Client: The target is a DUF177 domain-containing protein from Helicobacter: MASKIPFLRAFQVCKNGEKIPFCLQQDSVKFEGFLSYDRSYRDFIKLDARLQGEIELICDLSGEEYLEVLDNEVSFYLSNGKVSLDNEHFEEVVECENGSVDLEEILRGELEMIRCDYHIKTN

My starting nanobody is: EVQLLESGGGEVQPGGSLRLSCAASGFTFSSSSMSWYRQAPGKQREWVSEIYSDGKPIYAESVKGRFTISRDNAKNTLYLQMSSLRAEDTAVYYCAKPQDNSWWEDDAHWGQGTLVTVKP

In silico complex, binder last:
């Protein structure tokens, strides 16, 4: 399954008005969506996707491992390497470090953010 | 059949220069964009530079100002002029041609690579 595209190639496709669809599966989680261009953020690629499946979490009160159902929509921007962020950039930006949009790496980062949040098992 | 053959790699001291070449055949070279990638030992393959069919180049930030991509459409040859080389530039360098109907790196045509070693 294809998961990696050079950033500047993806940027040119999206800036021309096309959307780049993707669908990945990793660790019982489906990551499905598209890349696009948002005129409000000229140097970025926009990512819109849905995370569906299950993720292993740890209860912060008990330390117990448990499975949580995921059905989340995520939306954020991708930059080509480092960016200078200022007060105009309230949106989340993920920096693409090897000159490529690496969707597997992006998914891995999103899942790690979820795992690192505060969680309490709710029966 | 698309064929890409890199050459020009070798050993060089820090601050030195090398010129890589990629001989291309089996497609209309002048109508295609072309790219350079590199892969250091134990690391993921990294995009380095791309040149469009009209000759417009783009570069990864890590090589901007030090590397120059160019093409000679009469010779069906892609070039990468590398200067101010650093130890972190040590890698196998690959020439790539994107697939006509795909954005994905895995669908591109790849050369076998040429090794560049910058002595520490």
């Amino acid at each position: 399954m294809a998961s990696k595209i050079p950033f500047l190639r993806a940027f040119q496709v999206c800036k021309n008005g096309e959307k780049i669809p993707f669908c990945l599966q990793q660790d019982s989680v489906k990551f499905e969506g598209f890349l696009s261009y948002d005129r409000s953020y000229r140097d970025f690629i926009k990512l819109d996707a849905r995370l569906q499946g299950e993720i292993e979490l740890i209860c912060d009160l008990s330390g117990e491992e448990y499975l949580e159902v995921l059905d989340n929509e995520v939306s954020f921007y991708l930059s080509n390497g480092k960016v200078s962020l200022d007060n105009e950039h309230f949106e989340e930006v993920v920096e693409c470090e090897n000159g490529s949009v690496d969707l597997e790496e992006i998914l891995r980062g999103e899942l790690e953010m979820i795992r690192c949040d505060y969680h309490i098992k709710t029966n | 059949e698309v064929q890409l053959l890199e050459s020009g790699g070798g050993e060089v001291q820090p601050g030195g220069s090398l010129r890589l070449s990629c001989a291309a055949s089996g497609f209309t070279f002048s109508s295609s964009s072309m790219s350079w990638y590199r892969q250091a030992p134990g690391k993921q393959r990294e995009w380095v530079s791309e040149i469009y069919s009209d000759g417009k180049p783009i570069y990864a930030e890590s090589v901007k100002g030090r590397f120059t991509i160019s093409r000679d459409n009469a010779k069906n040859t892609l070039y990468l002029q590398m200067s101010s080389l650093r130890a972190e530039d040590t890698a196998v360098y690959y020439c790539a041609k994107p697939q006509d109907n795909s954005w994905w790196e895995d669908d591109a045509h790849w050369g076998q690579g040429t090794l560049v070693t910058v002595k520490p």

How does it sit?

Consultant: All structures and binding effects here come from computer prediction, not laboratory measurement. Numbering runs sequentially along each chain, without an antibody scheme.

In the binder's CDR3 loop, Trp103, Trp104 and Glu105 lie against the target's N-terminal stretch. In CDR2, Glu50 forms a salt bridge with target Arg9, while Tyr52 and Ile58 meet target Gln12 and Leu8. Framework Trp47 rests on target Pro6, Leu8 and Gly99 and shares a backbone hydrogen bond with Asn98.

Client: Binder Glu105 pairs backbones with target Lys4, touches Lys4, Ile5 and Pro6, and hydrogen-bonds to Ser100. What does E105L do?

Consultant: Predicted binding is about the same, so the start remains the running best. The pose shifts, with leucine keeping the backbone bond and the Pro6 contact. The Ser100 bond appears dispensable, perhaps offset by new framework contacts.

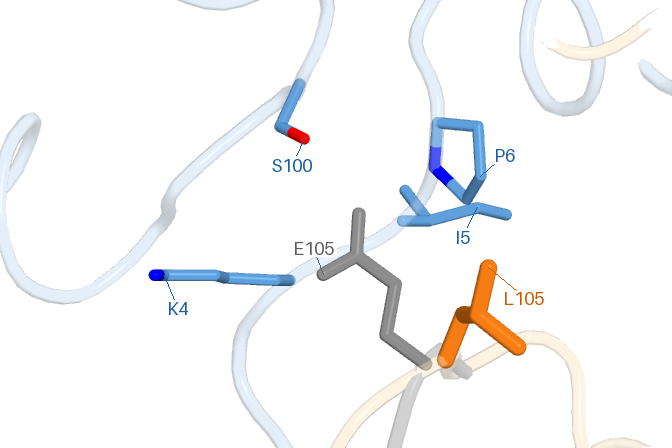
E105L beside target Lys4, Ile5, Pro6 and Ser100, with the old side chain gray, the new one orange and target residues blue. These views use one predicted model apiece and draw its polar contacts as dashes; the discussion ignores those that don't recur across predictions.

Client: Binder Tyr52 leans on target Gln12 and hydrogen-bonds to it. What about Y52V?

Consultant: Expected affinity hardly changes, and tyrosine stays. Valine makes no lasting target contact, which suggests that the Gln12 interaction contributes little.

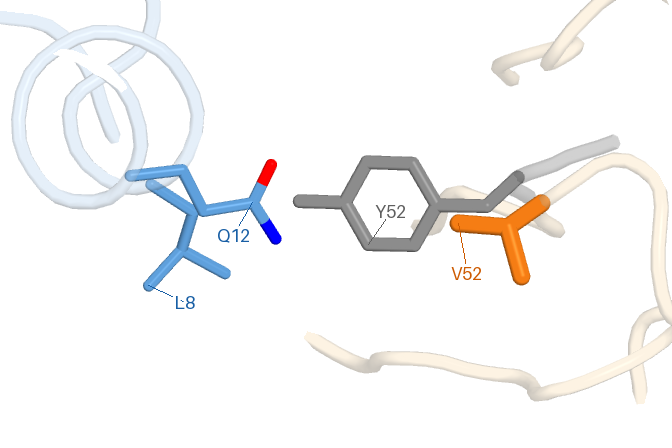
Y52V with target Leu8 and Gln12.

Client: Binder Asp106 only grazes target Met1. How does D106E fare?

Consultant: It is predicted to improve binding and becomes the running best. Glutamate lies along target Ala2, Ser3 and Lys4, hydrogen-bonding to the Ser3 side chain and the backbone of Ser3 and Lys4. The charge is unchanged, so the extra methylene probably supplies the necessary reach.

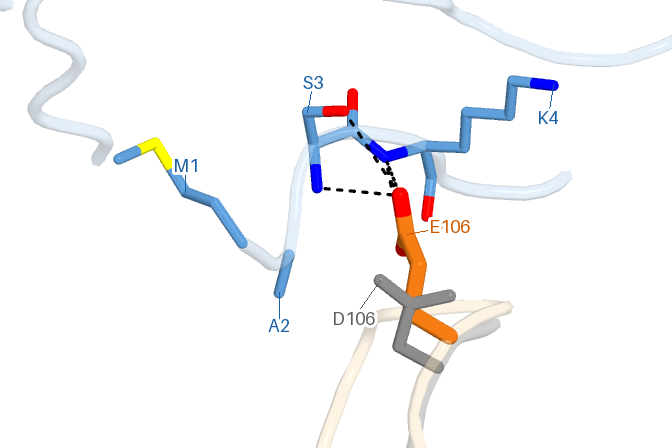
D106E with target Met1, Ala2, Ser3 and Lys4.

Client: And I58L, where the binder's isoleucine rests against target Leu8?

Consultant: This mutation is expected to enhance affinity and is carried forward. Leucine touches the same residue, so the contacts don't explain the gain. Its different branching may fit more comfortably.

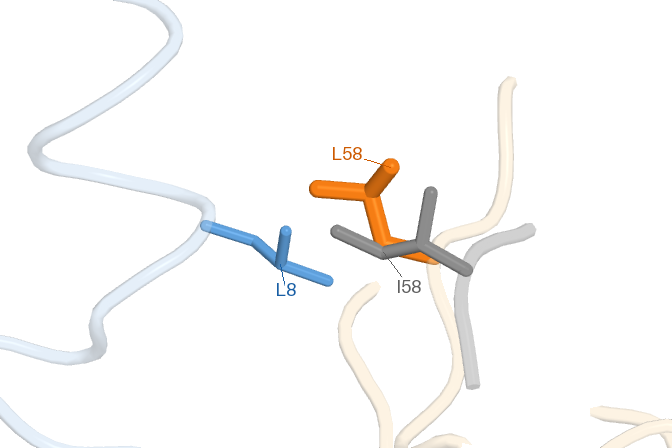
I58L with target Leu8.

Client: Binder Trp104 now spans target Ala2 through Ile5, plus Phe22 and Leu103. What happens with W104L?

Consultant: The change is predicted to impair binding, so tryptophan stays. The pose shifts, and leucine reaches only target Ala2, Ser3 and Lys4. It seems too small to cover the hydrophobic patch formed by the target's Ile5, Phe22 and Leu103.

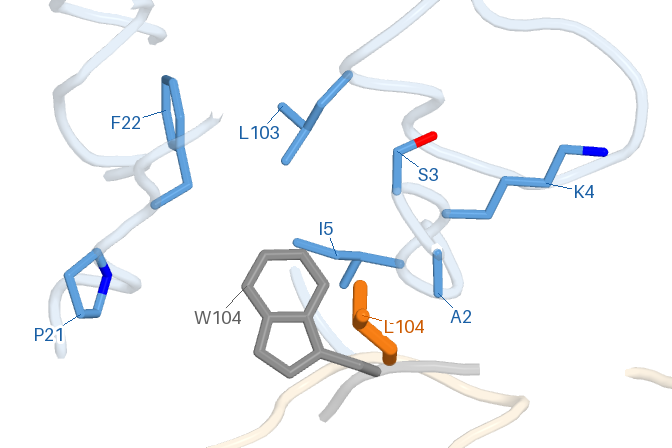
W104L with target Ala2 through Ile5, Pro21, Phe22 and Leu103.

Client: Binder Trp103 contacts target Ile5, Ile20 and Pro21, and its backbone hydrogen-bonds to Arg9. What about W103L?

Consultant: That step is predicted to improve binding, making D106E+I58L+W103L the running best. Leucine keeps the hydrogen bond and nestles against target Ile5, Arg9, Val13 and Ile20, giving up Pro21. A compact aliphatic side chain may suit this surface better than a broad ring.

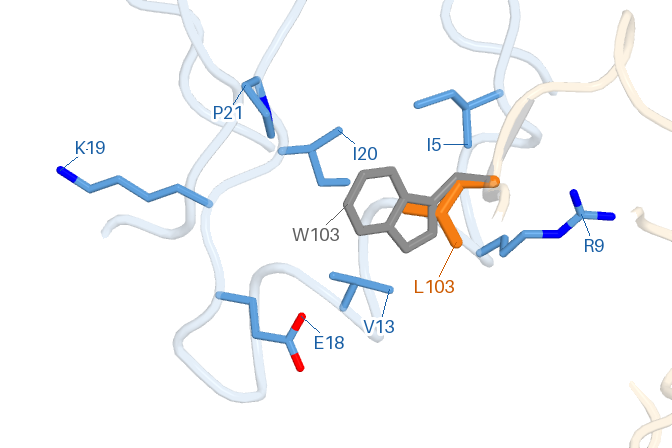
W103L with target Ile5, Arg9, Val13, Ile20 and Pro21.

Client: Binder Glu105 still bonds to target Lys4 and Ser100 and touches Pro6. How does E105N compare?

Consultant: It is expected to reduce affinity sharply and is dropped. In a shifted pose, asparagine merely brushes the target, and both its backbone bond to Lys4 and binder Trp47's bond to target Asn98 disappear. Leucine preserved those bonds, so their loss is a likelier cause than the missing charge.

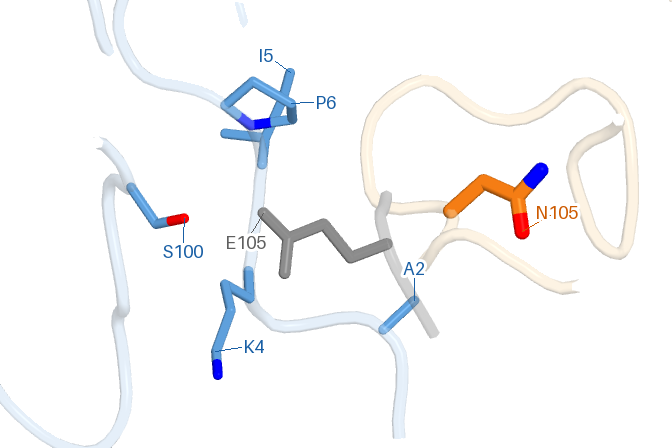
E105N with target Ala2, Lys4, Ile5, Pro6 and Ser100.

Client: What if W104E replaces the binder ring that covers target Ile5, Phe22 and Leu103?

Consultant: It is predicted to impair binding severely and is not kept. No reliable pose emerges, so new contacts can't be described. Placing a charge against that hydrophobic patch is probably costly.

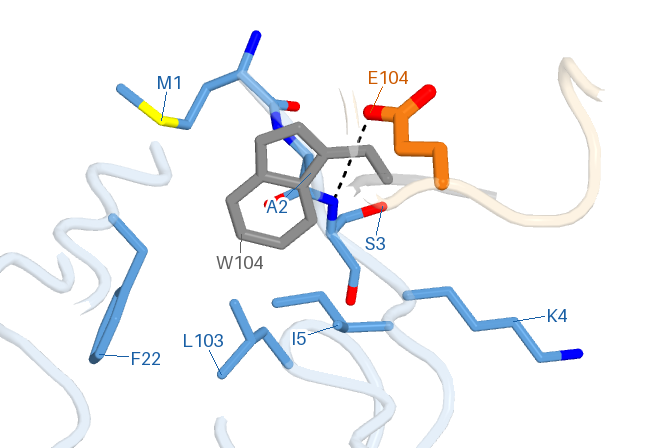
W104E with target Met1 through Ile5, Phe22 and Leu103.

Client: The binder's own Leu103 sits against target Ile5, Arg9, Val13 and Ile20. What does L103N do?

Consultant: Expected affinity is greatly reduced, so leucine remains. Asparagine retains Ile5 and Arg9, including the hydrogen bond, but loses Val13 and Ile20. Since the side chains are similar in size, hydrophobic character seems to be what matters.

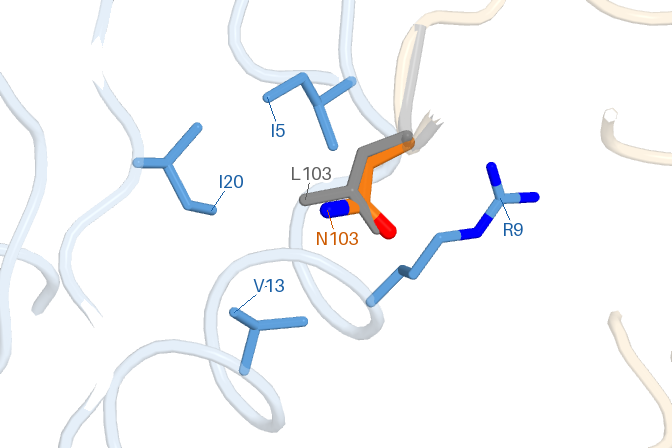
L103N with target Ile5, Arg9, Val13 and Ile20.

Client: Binder Glu50 makes the salt bridge with target Arg9. How about E50W?

Consultant: This is predicted to impair binding heavily and is set aside. The nanobody adopts a different pose, with tryptophan on target Pro21, Glu32 and Phe34. Losing the charge pair while adding bulk probably destabilizes the original arrangement.

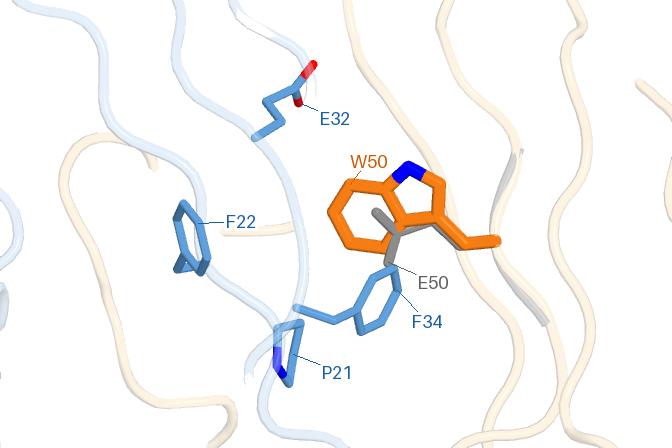
E50W with target Pro21, Phe22, Glu32 and Phe34, the old binder laid onto the new pose.

Client: And W104T, at the binder tryptophan linking the target's N-terminal stretch with Phe22?

Consultant: It is expected to reduce affinity by a wide margin, and the running best stands. The variant can't be placed with confidence. As leucine, glutamate and threonine all fall short, the site likely needs tryptophan's large nonpolar surface.

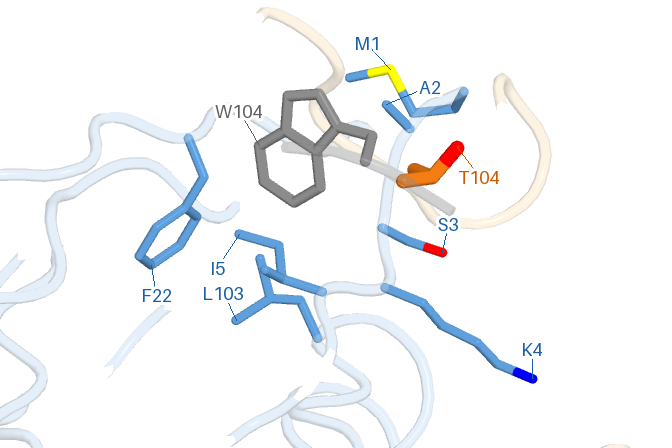
W104T laid onto the earlier design's pose, with target Met1 through Ile5, Phe22 and Leu103.

Client: E105D shortens the binder glutamate that touches target Lys4 and Pro6 and reaches Ser100. What follows?

Consultant: The mutation is predicted to impair binding, so glutamate stays. Aspartate keeps the Lys4 backbone bond and gains a salt bridge with target Arg9, but loses Pro6 and Ser100. Given that leucine is tolerated, packing against Pro6 may count for more than charge.

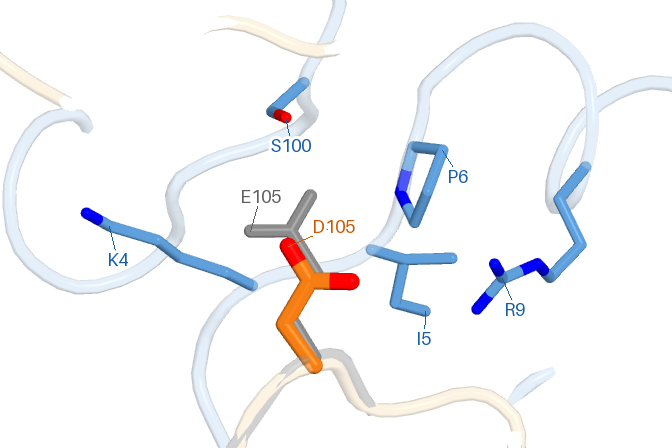
E105D with target Lys4, Ile5, Pro6, Arg9 and Ser100.

Client: Binder Glu106 hydrogen-bonds to target Ser3 and Lys4. What does E106V bring?

Consultant: A large reduction in expected affinity, so it isn't adopted. Valine touches only target Ala2. Its short, nonpolar side chain cannot make those hydrogen bonds, which probably explains the loss.

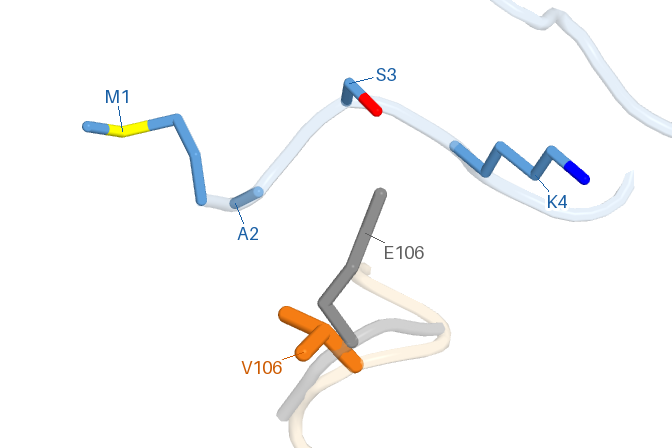
E106V with target Met1, Ala2, Ser3 and Lys4.

Client: What about E105Y, where the binder pairs backbones with target Lys4 beside Pro6 and Ser100?

Consultant: Tyrosine is predicted to impair binding strongly and is discarded. There is no trustworthy pose to inspect, but its rigid ring may be too bulky to allow the backbone pairing.

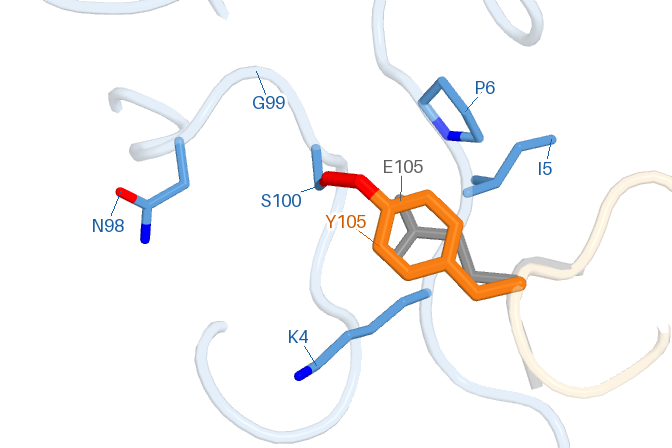
E105Y with target Lys4, Ile5, Pro6, Asn98, Gly99 and Ser100.

Client: Binder Tyr59 scarcely reaches target Leu8. How does Y59R do?

Consultant: Modelled binding is essentially level, leaving the running best unchanged. Arginine also just skims Leu8, so this position seems peripheral.

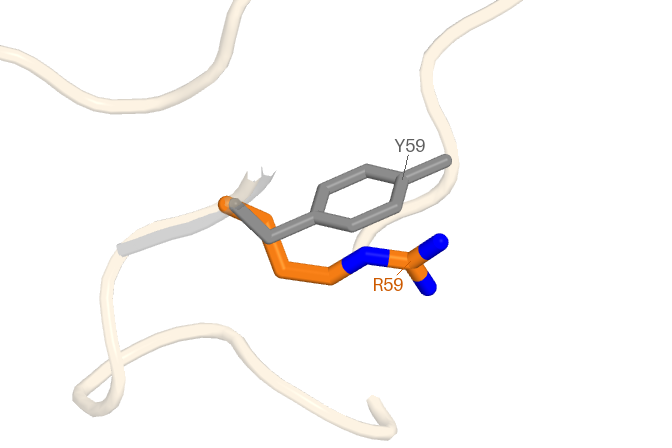
Y59R, with no target residue close enough to draw.

Client: Binder Ser32, in CDR1, has no consistent target contact. And S32A?

Consultant: No real change in affinity is expected, and serine is retained. Alanine doesn't engage the target either, so there is probably little to gain or lose.

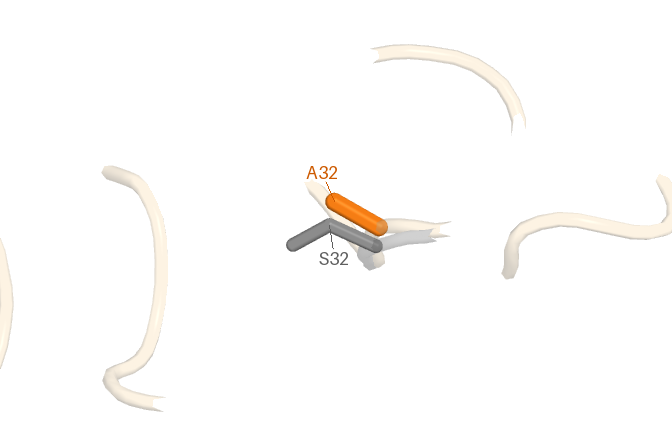
S32A, with no target residue near enough to show.

Client: Suppose E50Y replaces the binder glutamate paired with target Arg9?

Consultant: It is expected to reduce affinity steeply, so glutamate stays. No dependable pose is found. Together with the tryptophan result, this points to the salt bridge, although neither mutation separates lost charge from added bulk.

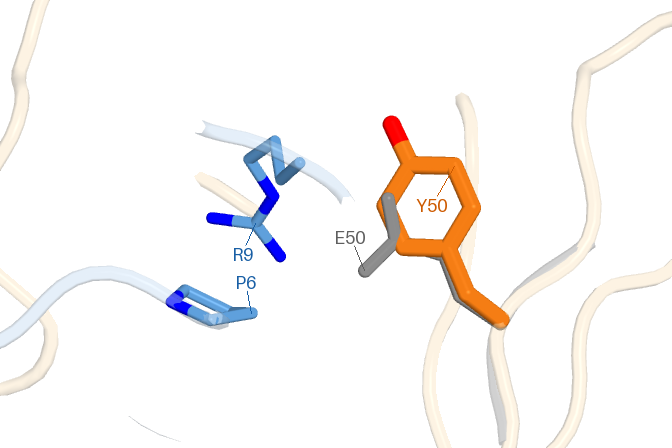
E50Y laid onto the earlier design's pose, with target Pro6 and Arg9.

Client: Which design comes out best overall?

Consultant: D106E+I58L+W103L, which has a confidently modelled interface and is predicted to improve binding greatly over the start. Its sequence is: EVQLLESGGGEVQPGGSLRLSCAASGFTFSSSSMSWYRQAPGKQREWVSEIYSDGKPLYAESVKGRFTISRDNAKNTLYLQMSSLRAEDTAVYYCAKPQDNSLWEEDAHWGQGTLVTVKP

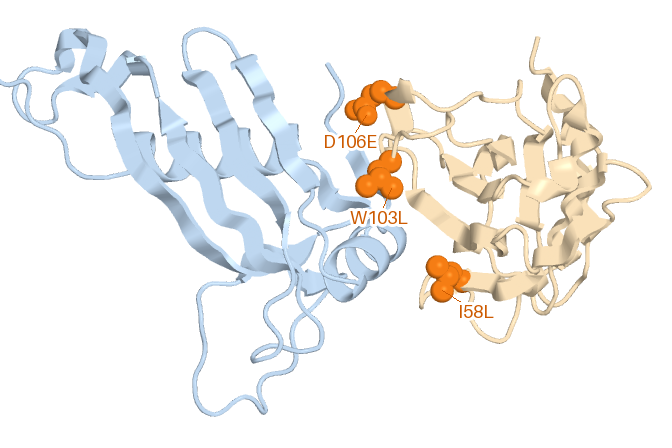
The whole final complex, with the target pale blue, the binder pale orange and the side chains changed by D106E+I58L+W103L as orange spheres.

Client: So what does this target want from a binder?

Consultant: The predictions favor a CDR3 that follows the target's N-terminal stretch. Binder position 103 does best with a compact hydrophobe against target Val13 and Ile20, and 104 with tryptophan over target Ile5, Phe22 and Leu103. Position 105 accepts glutamate or leucine, which both preserve backbone pairing with target Lys4 and contact with Pro6. Position 106 favors glutamate, long enough to hydrogen-bond to target Ser3 and Lys4.

Outside that loop, they favor binder Glu50 opposite target Arg9 and Leu58 against target Leu8. Framework Trp47 makes broad contact but is untested, while binder positions 32, 52 and 59 tolerate the substitutions tried. The changes to avoid are aromatics at 50, polar asparagine at 103, smaller or charged residues at 104, short polar or bulky aromatic residues at 105, and short side chains at 106.